# Recognizing the charged strands and exposed backbone of an MSP domain

A surface rich in charged side chains and exposed peptide groups poses a problem of compensation: a binder must replace the water it displaces with equally suitable partners. Here that surface belonged to the MSP domain of human motile sperm domain-containing protein 2, and the binder was an antibody Fv. All structures and binding outcomes described here were computed predictions, not measurements.

Target sequence: LLHISPAEELYFGSTESGEKKTLIVLTNVTKNIVAFKVRTTAPEKYRVKPSNSSCDPGASVDIVVSPHGGLTVSAQDRFLIMAAEMEQSSGTGPAELTQFWKEVPRNKVMEHRLRCHTV

Starting antibody: VH: QVQLQQSGPRLVRPSQTLSLTCAISGDSVSNTDVLWSWIRQSPSRGLEWLGRTYYLSRWNNDYAVSVKSRITVNPDTSRNQFTLQLNSVTPEDTALYYCARTHDEEEILSRWAFAYWGQGTLVTVSS VL: QSALTQPASVSGSPGQSITISCTGTSSDVLSGGYVNWYQQHPDKAPKVLLYENDKRPSGVSSRFSGSKSGNTASLTISGLQAEDQADYHCSSPSKSDKYVFGGGTKLTVL

Predicted structure:
């Protein structure tokens, strides 16, 4: 459904401002809209933007992941990307995505796991 | 509508194991979008988060440092519930115990706020 | 003693505004983190009042508002009503635990 970069591990680098963050790039290689959401074992620790959205056919979406200030990345932290194709007639606003996730069959949901690299 | 119904004994002797159950209706304990926690409340320490269980590709647990050596939180998918076991209790474990579930993720927002709570179970630890 | 400090009690008269503070007492809490607020009436479970500093769940009055600056979060209740008499708890993650609660604040409506 999606090409995911990086494929296995997130590397958190500092910006010029000292903020820790990493980037996940999703590329929709299908001809349908793909709904996606990002889950983590530490939702209290990480800001993920966007965490529940959609990707148009052939497009890419950048997902920025950063820990909140004062909290540190752990090698035990995990991220899960869940994705599924949507019918082309569907809207992609928050209400439509919520309904879609309630109705989508589990066997049509792709799951992709990412680990966290630490120094 | 999500509801959490607690059960378990109200009196436990020192050194014994405190066991509580939280039965879930209107949701599944295996719901990957939420986290299931035990929280207790006492006059001297206020609210204390004790631990959680949740399903994300597999069953996961996190426990508060203060009770980590004595606590277990387990899901029970066949009965759609989750349990607390707290070993080797002392009178300091006397508290009102709550089970709680976080928000559903319907936005990009935090899933760690506790939106649903059980009715509470007052557990007294004394001889 | 909690890593989050709240005043033990506050009071106000109907119609007034009051503010309850929640301050991180160490470097491992509140700095950069989000704060949630809970309202708890006697003999009831806590209820989410605000999440992520200032967001209101459906059904929570706009009289409740929140802010956060540095390691201090504030809950403001405007147009105080008798039903607002309750305990109020803040919470935030810390470096060592997933959730830390403040000691709680008892609000008395005079």

Numbering runs sequentially along each chain. Antibody residues are marked VH or VL, and unmarked residues belong to the target. Each mutant was compared with the parent sequence, the best design up to that point.

At the start, VH Asp33 formed salt bridges with Lys37 and Arg39 on a target strand, while VH Arg52 and VL Lys98 paired with Glu44 in a short helix. VH Tyr54 and VH Leu56 covered the intervening Thr41, and VL Tyr34 rested against His68 in a loop.

## The CDR-H3 edge and the light-chain loops

The first mutant combined VH Glu106Gln, VH Ile108Thr and VL Ser94Val, and was expected to leave affinity about unchanged. VH Gln106 kept the glutamate's contact with Thr98 and added Asn52, while VH Thr108 lost a faint contact with Ser51. VL Val94 only grazed Leu71, as serine had. The edits were not retained.

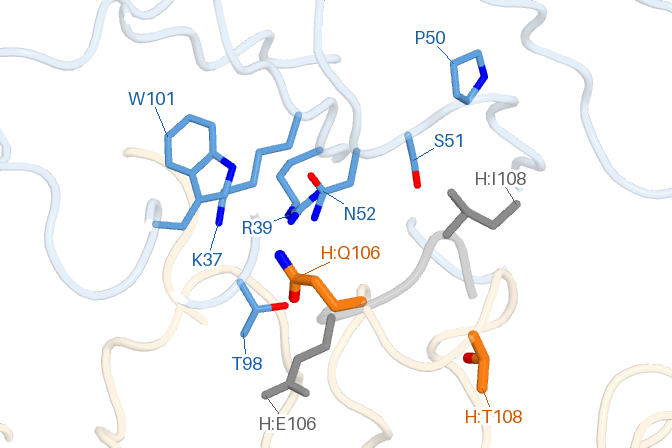
VH Glu106Gln and VH Ile108Thr are shown near Ser51, Asn52 and Thr98, with old side chains gray, new ones orange and target residues blue. In every panel, a dashed line is a polar contact in that particular model; only those that persist from model to model count as bonds in the text.

Together, VL Gly33His and VL Asp97Gly were expected to reduce affinity greatly. VL Gly33 had brushed His68 and Gly69, and VL Asp97 had held no stable contact. The mutant could not be placed reliably on the target, so its contacts offered no explanation. The starting antibody remained the parent sequence.

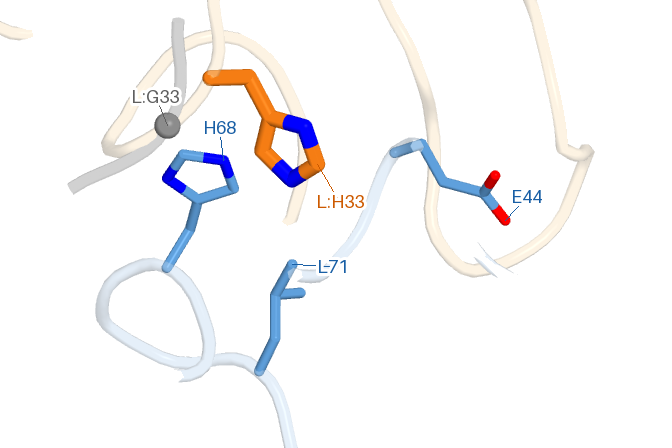
VL Gly33His is shown with Glu44, His68 and Leu71.

## From the Arg39 strand to the Glu44 helix

VH Tyr54Phe with VH Glu105Asp was expected to enhance affinity. VH Phe54 still lay against Thr41, although the hydrogen bond to its backbone disappeared with the hydroxyl. The shorter VH Asp105 preserved the salt bridge to Arg39 and added a hydrogen bond to Asn52. A better placed carboxylate may have helped, as may having less polar surface to bury, but neither edit was tested alone. Both entered the parent sequence.

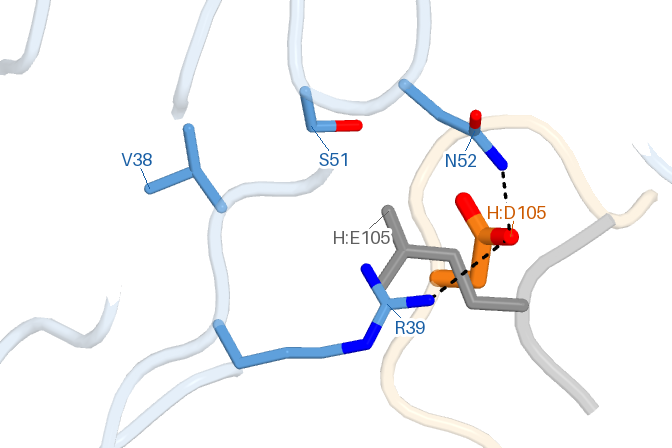
VH Glu105Asp is shown with Arg39, Ser51 and Asn52.

For VH Leu56Phe, VH Glu106Asn and VL Ser31Arg, expected affinity hardly moved. VH Phe56 extended the leucine's contacts to Arg78 and Phe79, VH Asn106 gave up packing against Lys49, and VL Arg31 just reached Gly69 and Gly70. The antibody shifted and VH Asp105 lost its salt bridge, possibly cancelling the added packing. None was kept.

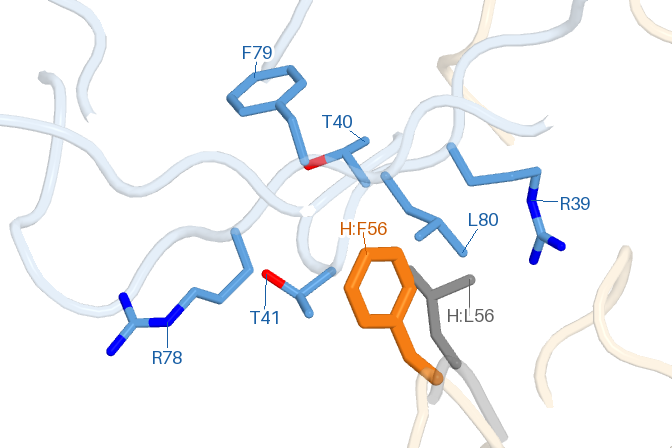
VH Leu56Phe is shown among Arg39, Thr41, Arg78, Phe79 and Leu80.

A mutant carrying VH Ser57Glu, VH Trp112Tyr and VL Pro93Trp was expected to reduce affinity slightly. VH Glu57 gained a salt bridge to Arg113, VH Tyr112 traded contact with His68 for hydrogen bonds to the Pro43 and Glu44 backbone, and VL Trp93 reached Leu71. However, the antibody moved, and VH Leu35 and VH Asp104 parted from Pro43. Such losses may have outweighed the gains, and the parent sequence stood.

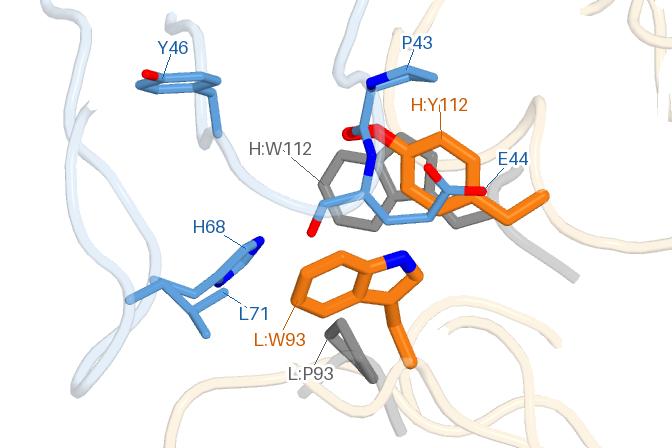
VH Trp112Tyr and VL Pro93Trp are shown with Pro43, Glu44, His68 and Leu71.

The combination of VH Asp104Gln, VH Arg111Gly and VL Gly33His was expected to enhance affinity. Where VH Asp104 had met only Pro43, glutamine also lay along Arg39 and hydrogen-bonded to the Thr40 backbone. Its amide reaches farther and, unlike a carboxylate, can donate hydrogen bonds. VL His33 bonded to the Gly69 backbone and leaned on Leu71, while VH position 111 had no lasting contact before or after.

All three edits were carried forward. The histidine had also appeared in the mutant that could not be placed, suggesting that its effect depended on the surrounding sequence.

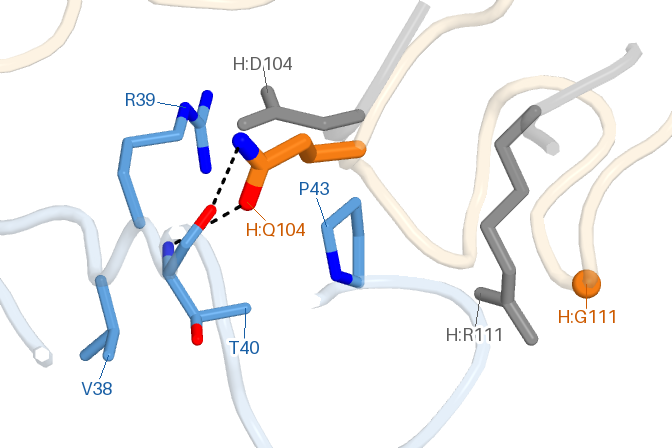
VH Asp104Gln and VH Arg111Gly are shown with Arg39, Thr40 and Pro43.

VH Trp112Ser and VL Asp97Gly made no appreciable difference to expected affinity. Serine abandoned the tryptophan's packing against Pro43 and Glu44, and VL position 97 stayed out of contact. Despite its size, the indole appeared dispensable in this setting. Neither edit was adopted.

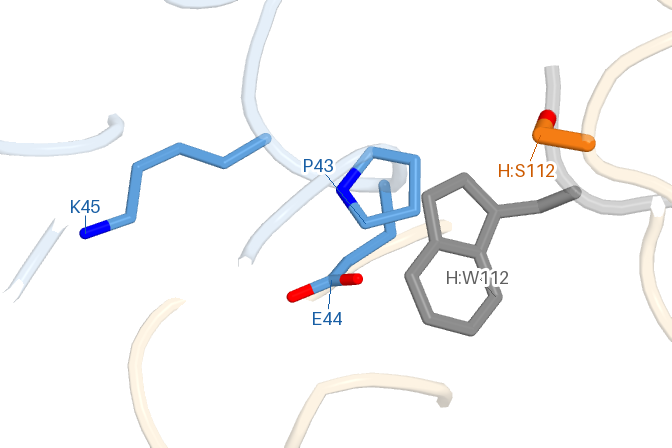
VH Trp112Ser is shown beside Pro43, Glu44 and Lys45.

## Around Thr41, Met82 and Leu71

With VH Asn60Gln, VH Glu107Asp and VL Ser94Thr, affinity was expected to stay much the same. VH position 60 still skimmed Thr41, VH position 107 still lacked a partner, and VL Thr94 lost a marginal contact with Leu71. These conservative changes lay at the periphery and were not kept.

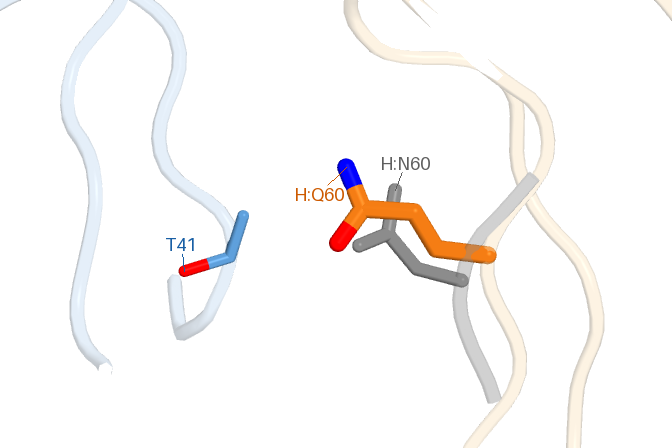
VH Asn60Gln is shown with Thr41.

VH Thr32Tyr and VL His33Trp were expected to reduce affinity a little. The tyrosine turned a tenuous contact into packing against Leu80, Met82, Arg106 and Glu111, with a hydrogen bond to Glu111. VL Trp33 still covered Leu71 but lacked the histidine's bond to the Gly69 backbone. That bond may have been worth more than the added surface, although the edits were not separated. Both were discarded.

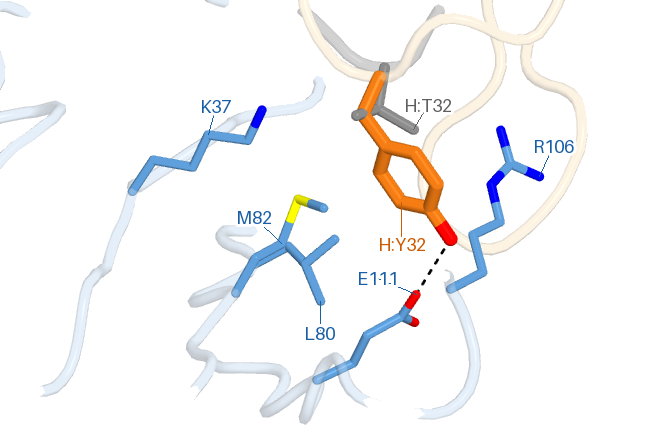
VH Thr32Tyr is shown among Leu80, Met82, Arg106 and Glu111.

Combining VH Asn60Gln and VH Glu107Asp with VL Pro93Val was expected to have little effect on affinity. Valine kept the proline's contact with Leu71 and added Glu44, while the VH edits again found no new partners. The extra packing brought no evident benefit, and the parent sequence was unchanged.

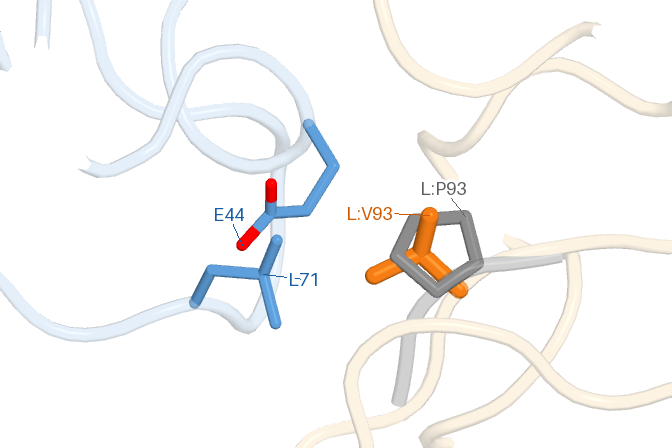
VL Pro93Val is shown with Glu44 and Leu71.

The mutant bearing VH Phe54Ser, VH Glu106Val and VL Ser94Met was expected to reduce affinity. Serine could not replace the ring against Thr41, and valine removed the salt bridge that VH Glu106 made with Lys49 in the parent sequence. VL Met94 remained at the fringe of Leu71. Either VH loss could have accounted for the result, and the edits were dropped.

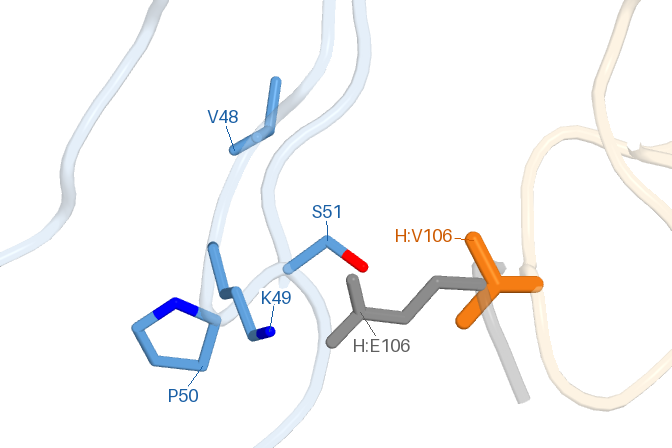
VH Glu106Val is shown near Lys49, Pro50 and Ser51.

## The Thr40 and Gly69 backbones and the surrounding rim

VH Gln104Asp and VL His33Gly, both returns to starting residues, were expected to reduce affinity. The antibody shifted, and aspartate held none of the glutamine's contacts with Arg39, Thr40 and Pro43. VL Gly33 bonded to Gly69 through its own backbone but no longer covered Leu71. Because VH Gly111 remained, the comparison suggested that the glutamine, the histidine or both had contributed to the earlier gain. Both stayed in the parent sequence.

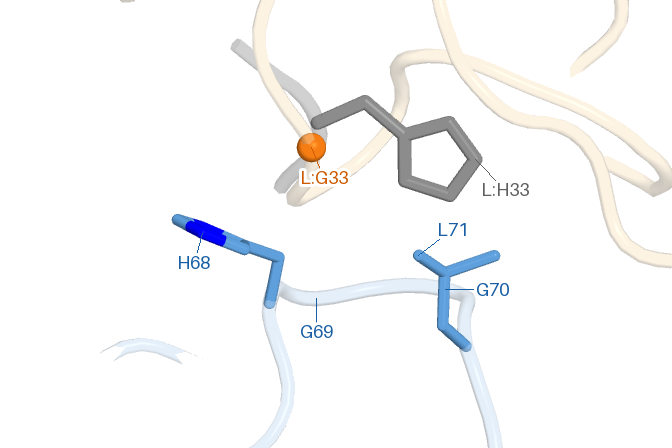
VL His33Gly is shown beside His68, Gly69, Gly70 and Leu71.

No clear change in affinity was expected from VH Ser30Asp with VH Asn60Gln. VH Asp30 made a salt bridge to Arg106 where serine had no partner, and VH Gln60 only grazed Thr41. Exposed ion pairs often barely repay the cost of shedding water, which may have applied here. This mutant was set aside.

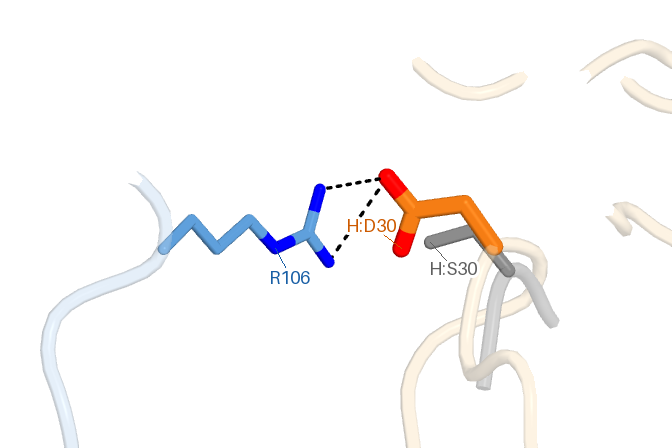
VH Ser30Asp is shown with Arg106.

Taken together, VH Gln104Asp, VH Glu106Asp and VL Gly32Tyr were expected to reduce affinity sharply. VH Asp104 again lost the glutamine's hold on the strand. VH Asp106 exchanged the Lys49 salt bridge for hydrogen bonds to Asn52 and Thr98, while VH Asp105 let go of Asn52. New packing of VL Tyr32 against Gly69 and Gly70 apparently could not offset this disruption of CDR-H3, and might itself have been unfavorable. No edit was retained.

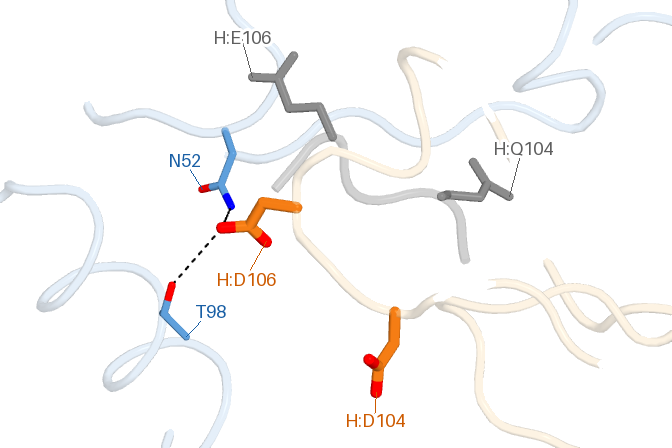
VH Glu106Asp and VH Gln104Asp are shown with Asn52 and Thr98, with the old antibody superimposed on the new pose.

VH Asn60Leu and VH Trp112Ile left expected affinity essentially level. Leucine made the same glancing contact with Thr41 as asparagine, and isoleucine kept Glu44 while losing Pro43. VH position 112 again seemed to tolerate a smaller side chain, but the parent sequence stayed as it was.

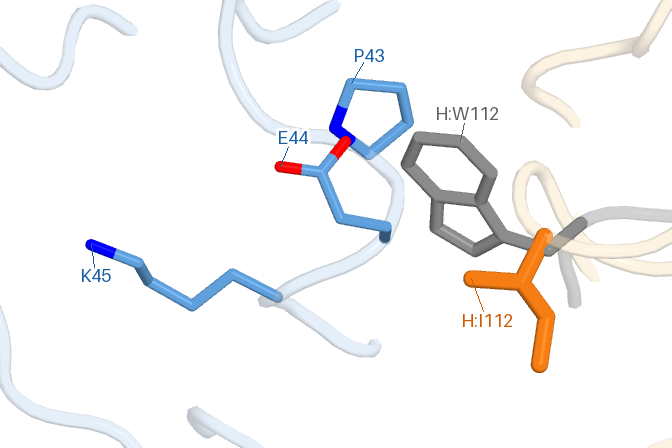
VH Trp112Ile is shown with Pro43, Glu44 and Lys45.

A mutant joining VH Ser30Asp, VH Asn60Gln and VH Glu107Asp was expected to enhance affinity slightly. VH Asp30 now only brushed Arg106, VH Gln60 remained marginal at Thr41, and VH Asp107 had no steady partner. VH Gln104 gained packing against Thr40, but it had also done so in mutants with no predicted benefit. The contacts therefore did not explain this small gain. All three edits joined the parent sequence.

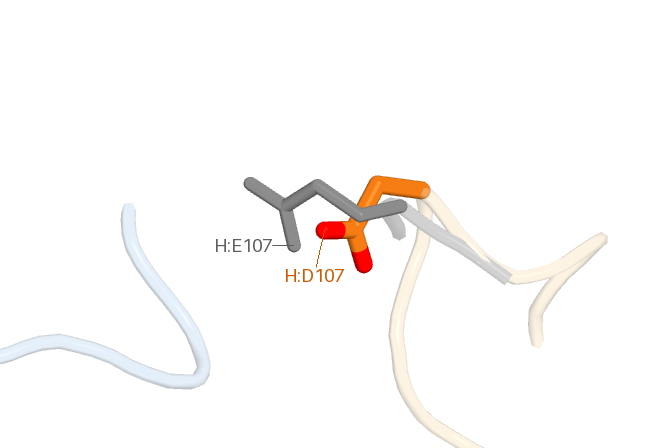
VH Glu107Asp is shown with no target residue near enough to be drawn.

Pairing VH Thr32Gln with VH Gln104Thr was expected to reduce affinity. VH Gln32 kept contact with Met82 and added a hydrogen bond to Glu111. VH Thr104 retained only Pro43, losing Arg39 and Thr40 along with the backbone hydrogen bond. Elsewhere, VH Arg52 lost its bond to Thr41 and VH Glu106 its salt bridge to Lys49. Threonine, like aspartate, was plausibly too short to reach the strand, and neither edit was kept.

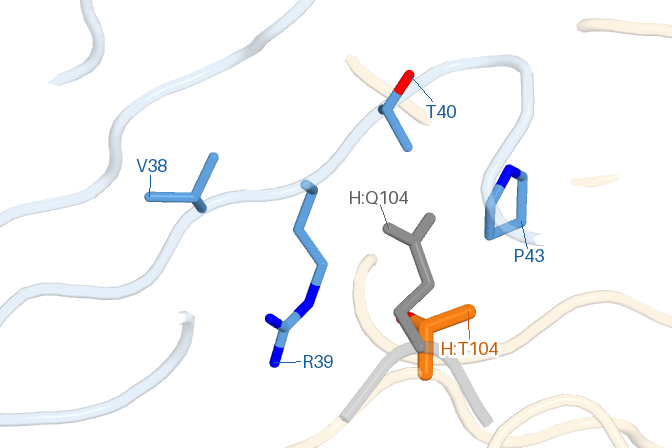
VH Gln104Thr is shown with Arg39, Thr40 and Pro43.

VH Gln104Asp, VH Trp112Phe and VL His33Gly were together expected to reduce affinity. Aspartate again had no stable contact. VH Phe112 lay against Pro43 and Glu44 but lost Arg47, His68 and the hydrogen bond to the Pro43 backbone. VL Gly33 kept a backbone bond to Gly69 while surrendering Gly70 and Leu71. The two reversions had been unfavorable before, so the phenylalanine need not have been responsible. The parent sequence was retained.

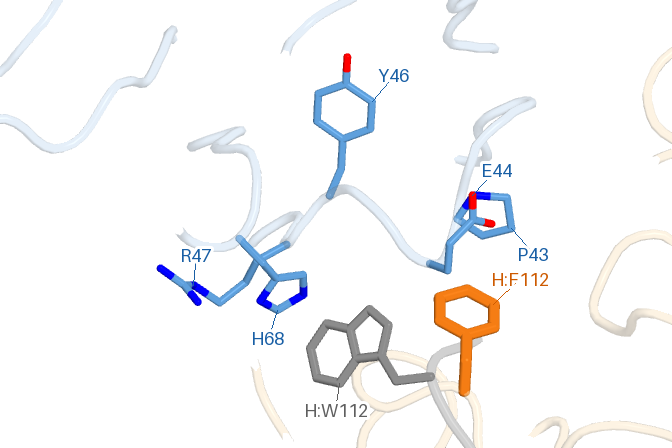
VH Trp112Phe is shown among Pro43, Glu44, Arg47 and His68.

## The whole interface

The best design carried VH Ser30Asp, Tyr54Phe, Asn60Gln, Asp104Gln, Glu105Asp, Glu107Asp and Arg111Gly, together with VL Gly33His. Collectively, these edits were expected to enhance affinity greatly over the starting antibody, and the interface was modelled with confidence.

Final antibody: VH: QVQLQQSGPRLVRPSQTLSLTCAISGDSVDNTDVLWSWIRQSPSRGLEWLGRTFYLSRWQNDYAVSVKSRITVNPDTSRNQFTLQLNSVTPEDTALYYCARTHQDEDILSGWAFAYWGQGTLVTVSS VL: QSALTQPASVSGSPGQSITISCTGTSSDVLSGHYVNWYQQHPDKAPKVLLYENDKRPSGVSSRFSGSKSGNTASLTISGLQAEDQADYHCSSPSKSDKYVFGGGTKLTVL

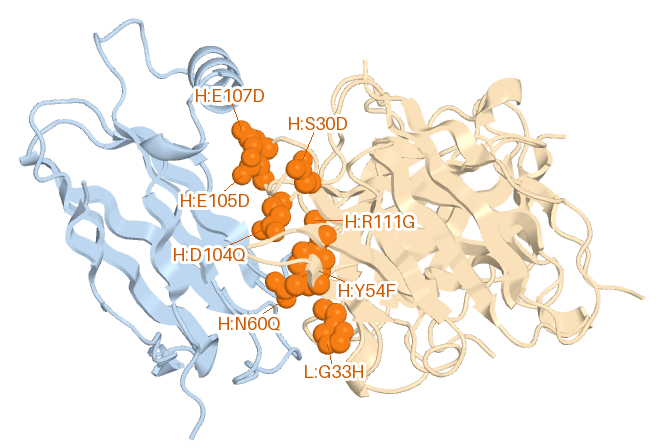
The final complex is shown with the target pale blue, the antibody pale orange and side chains that differ from the start as orange spheres.

The predictions favored side chains that could hydrogen-bond to the target's exposed backbone while packing beside it. The clearest pattern was a long, neutral amide at VH position 104, reaching Thr40. Every mutant that shortened this glutamine had lower expected affinity, although each carried other edits. Histidine at VL position 33 played a similar part at the loop from Gly69 to Leu71, and mutants replacing it with glycine or tryptophan fared less well.

Around these residues, the favored designs placed an aromatic ring at VH position 54 against Thr41, with nonpolar support from VH Leu56 and, at Pro43, VH Leu35. Acids met the basic strands: VH Asp33 at Lys37 and Arg39, VH Asp105 at Arg39, and VH Glu106 at Lys49. VH Arg52 and VL Lys98 answered Glu44, although they, like VH Asp33 and VH Leu35, were never varied.

VH positions 60 and 112 tolerated varied side chains, whereas added aromatic bulk and peripheral salt bridges gave no dependable predicted gain. Above all, the predictions argued against buying such contacts at the expense of the backbone hydrogen bonds, the ring over Thr41 or the established charge pairs of CDR-H3.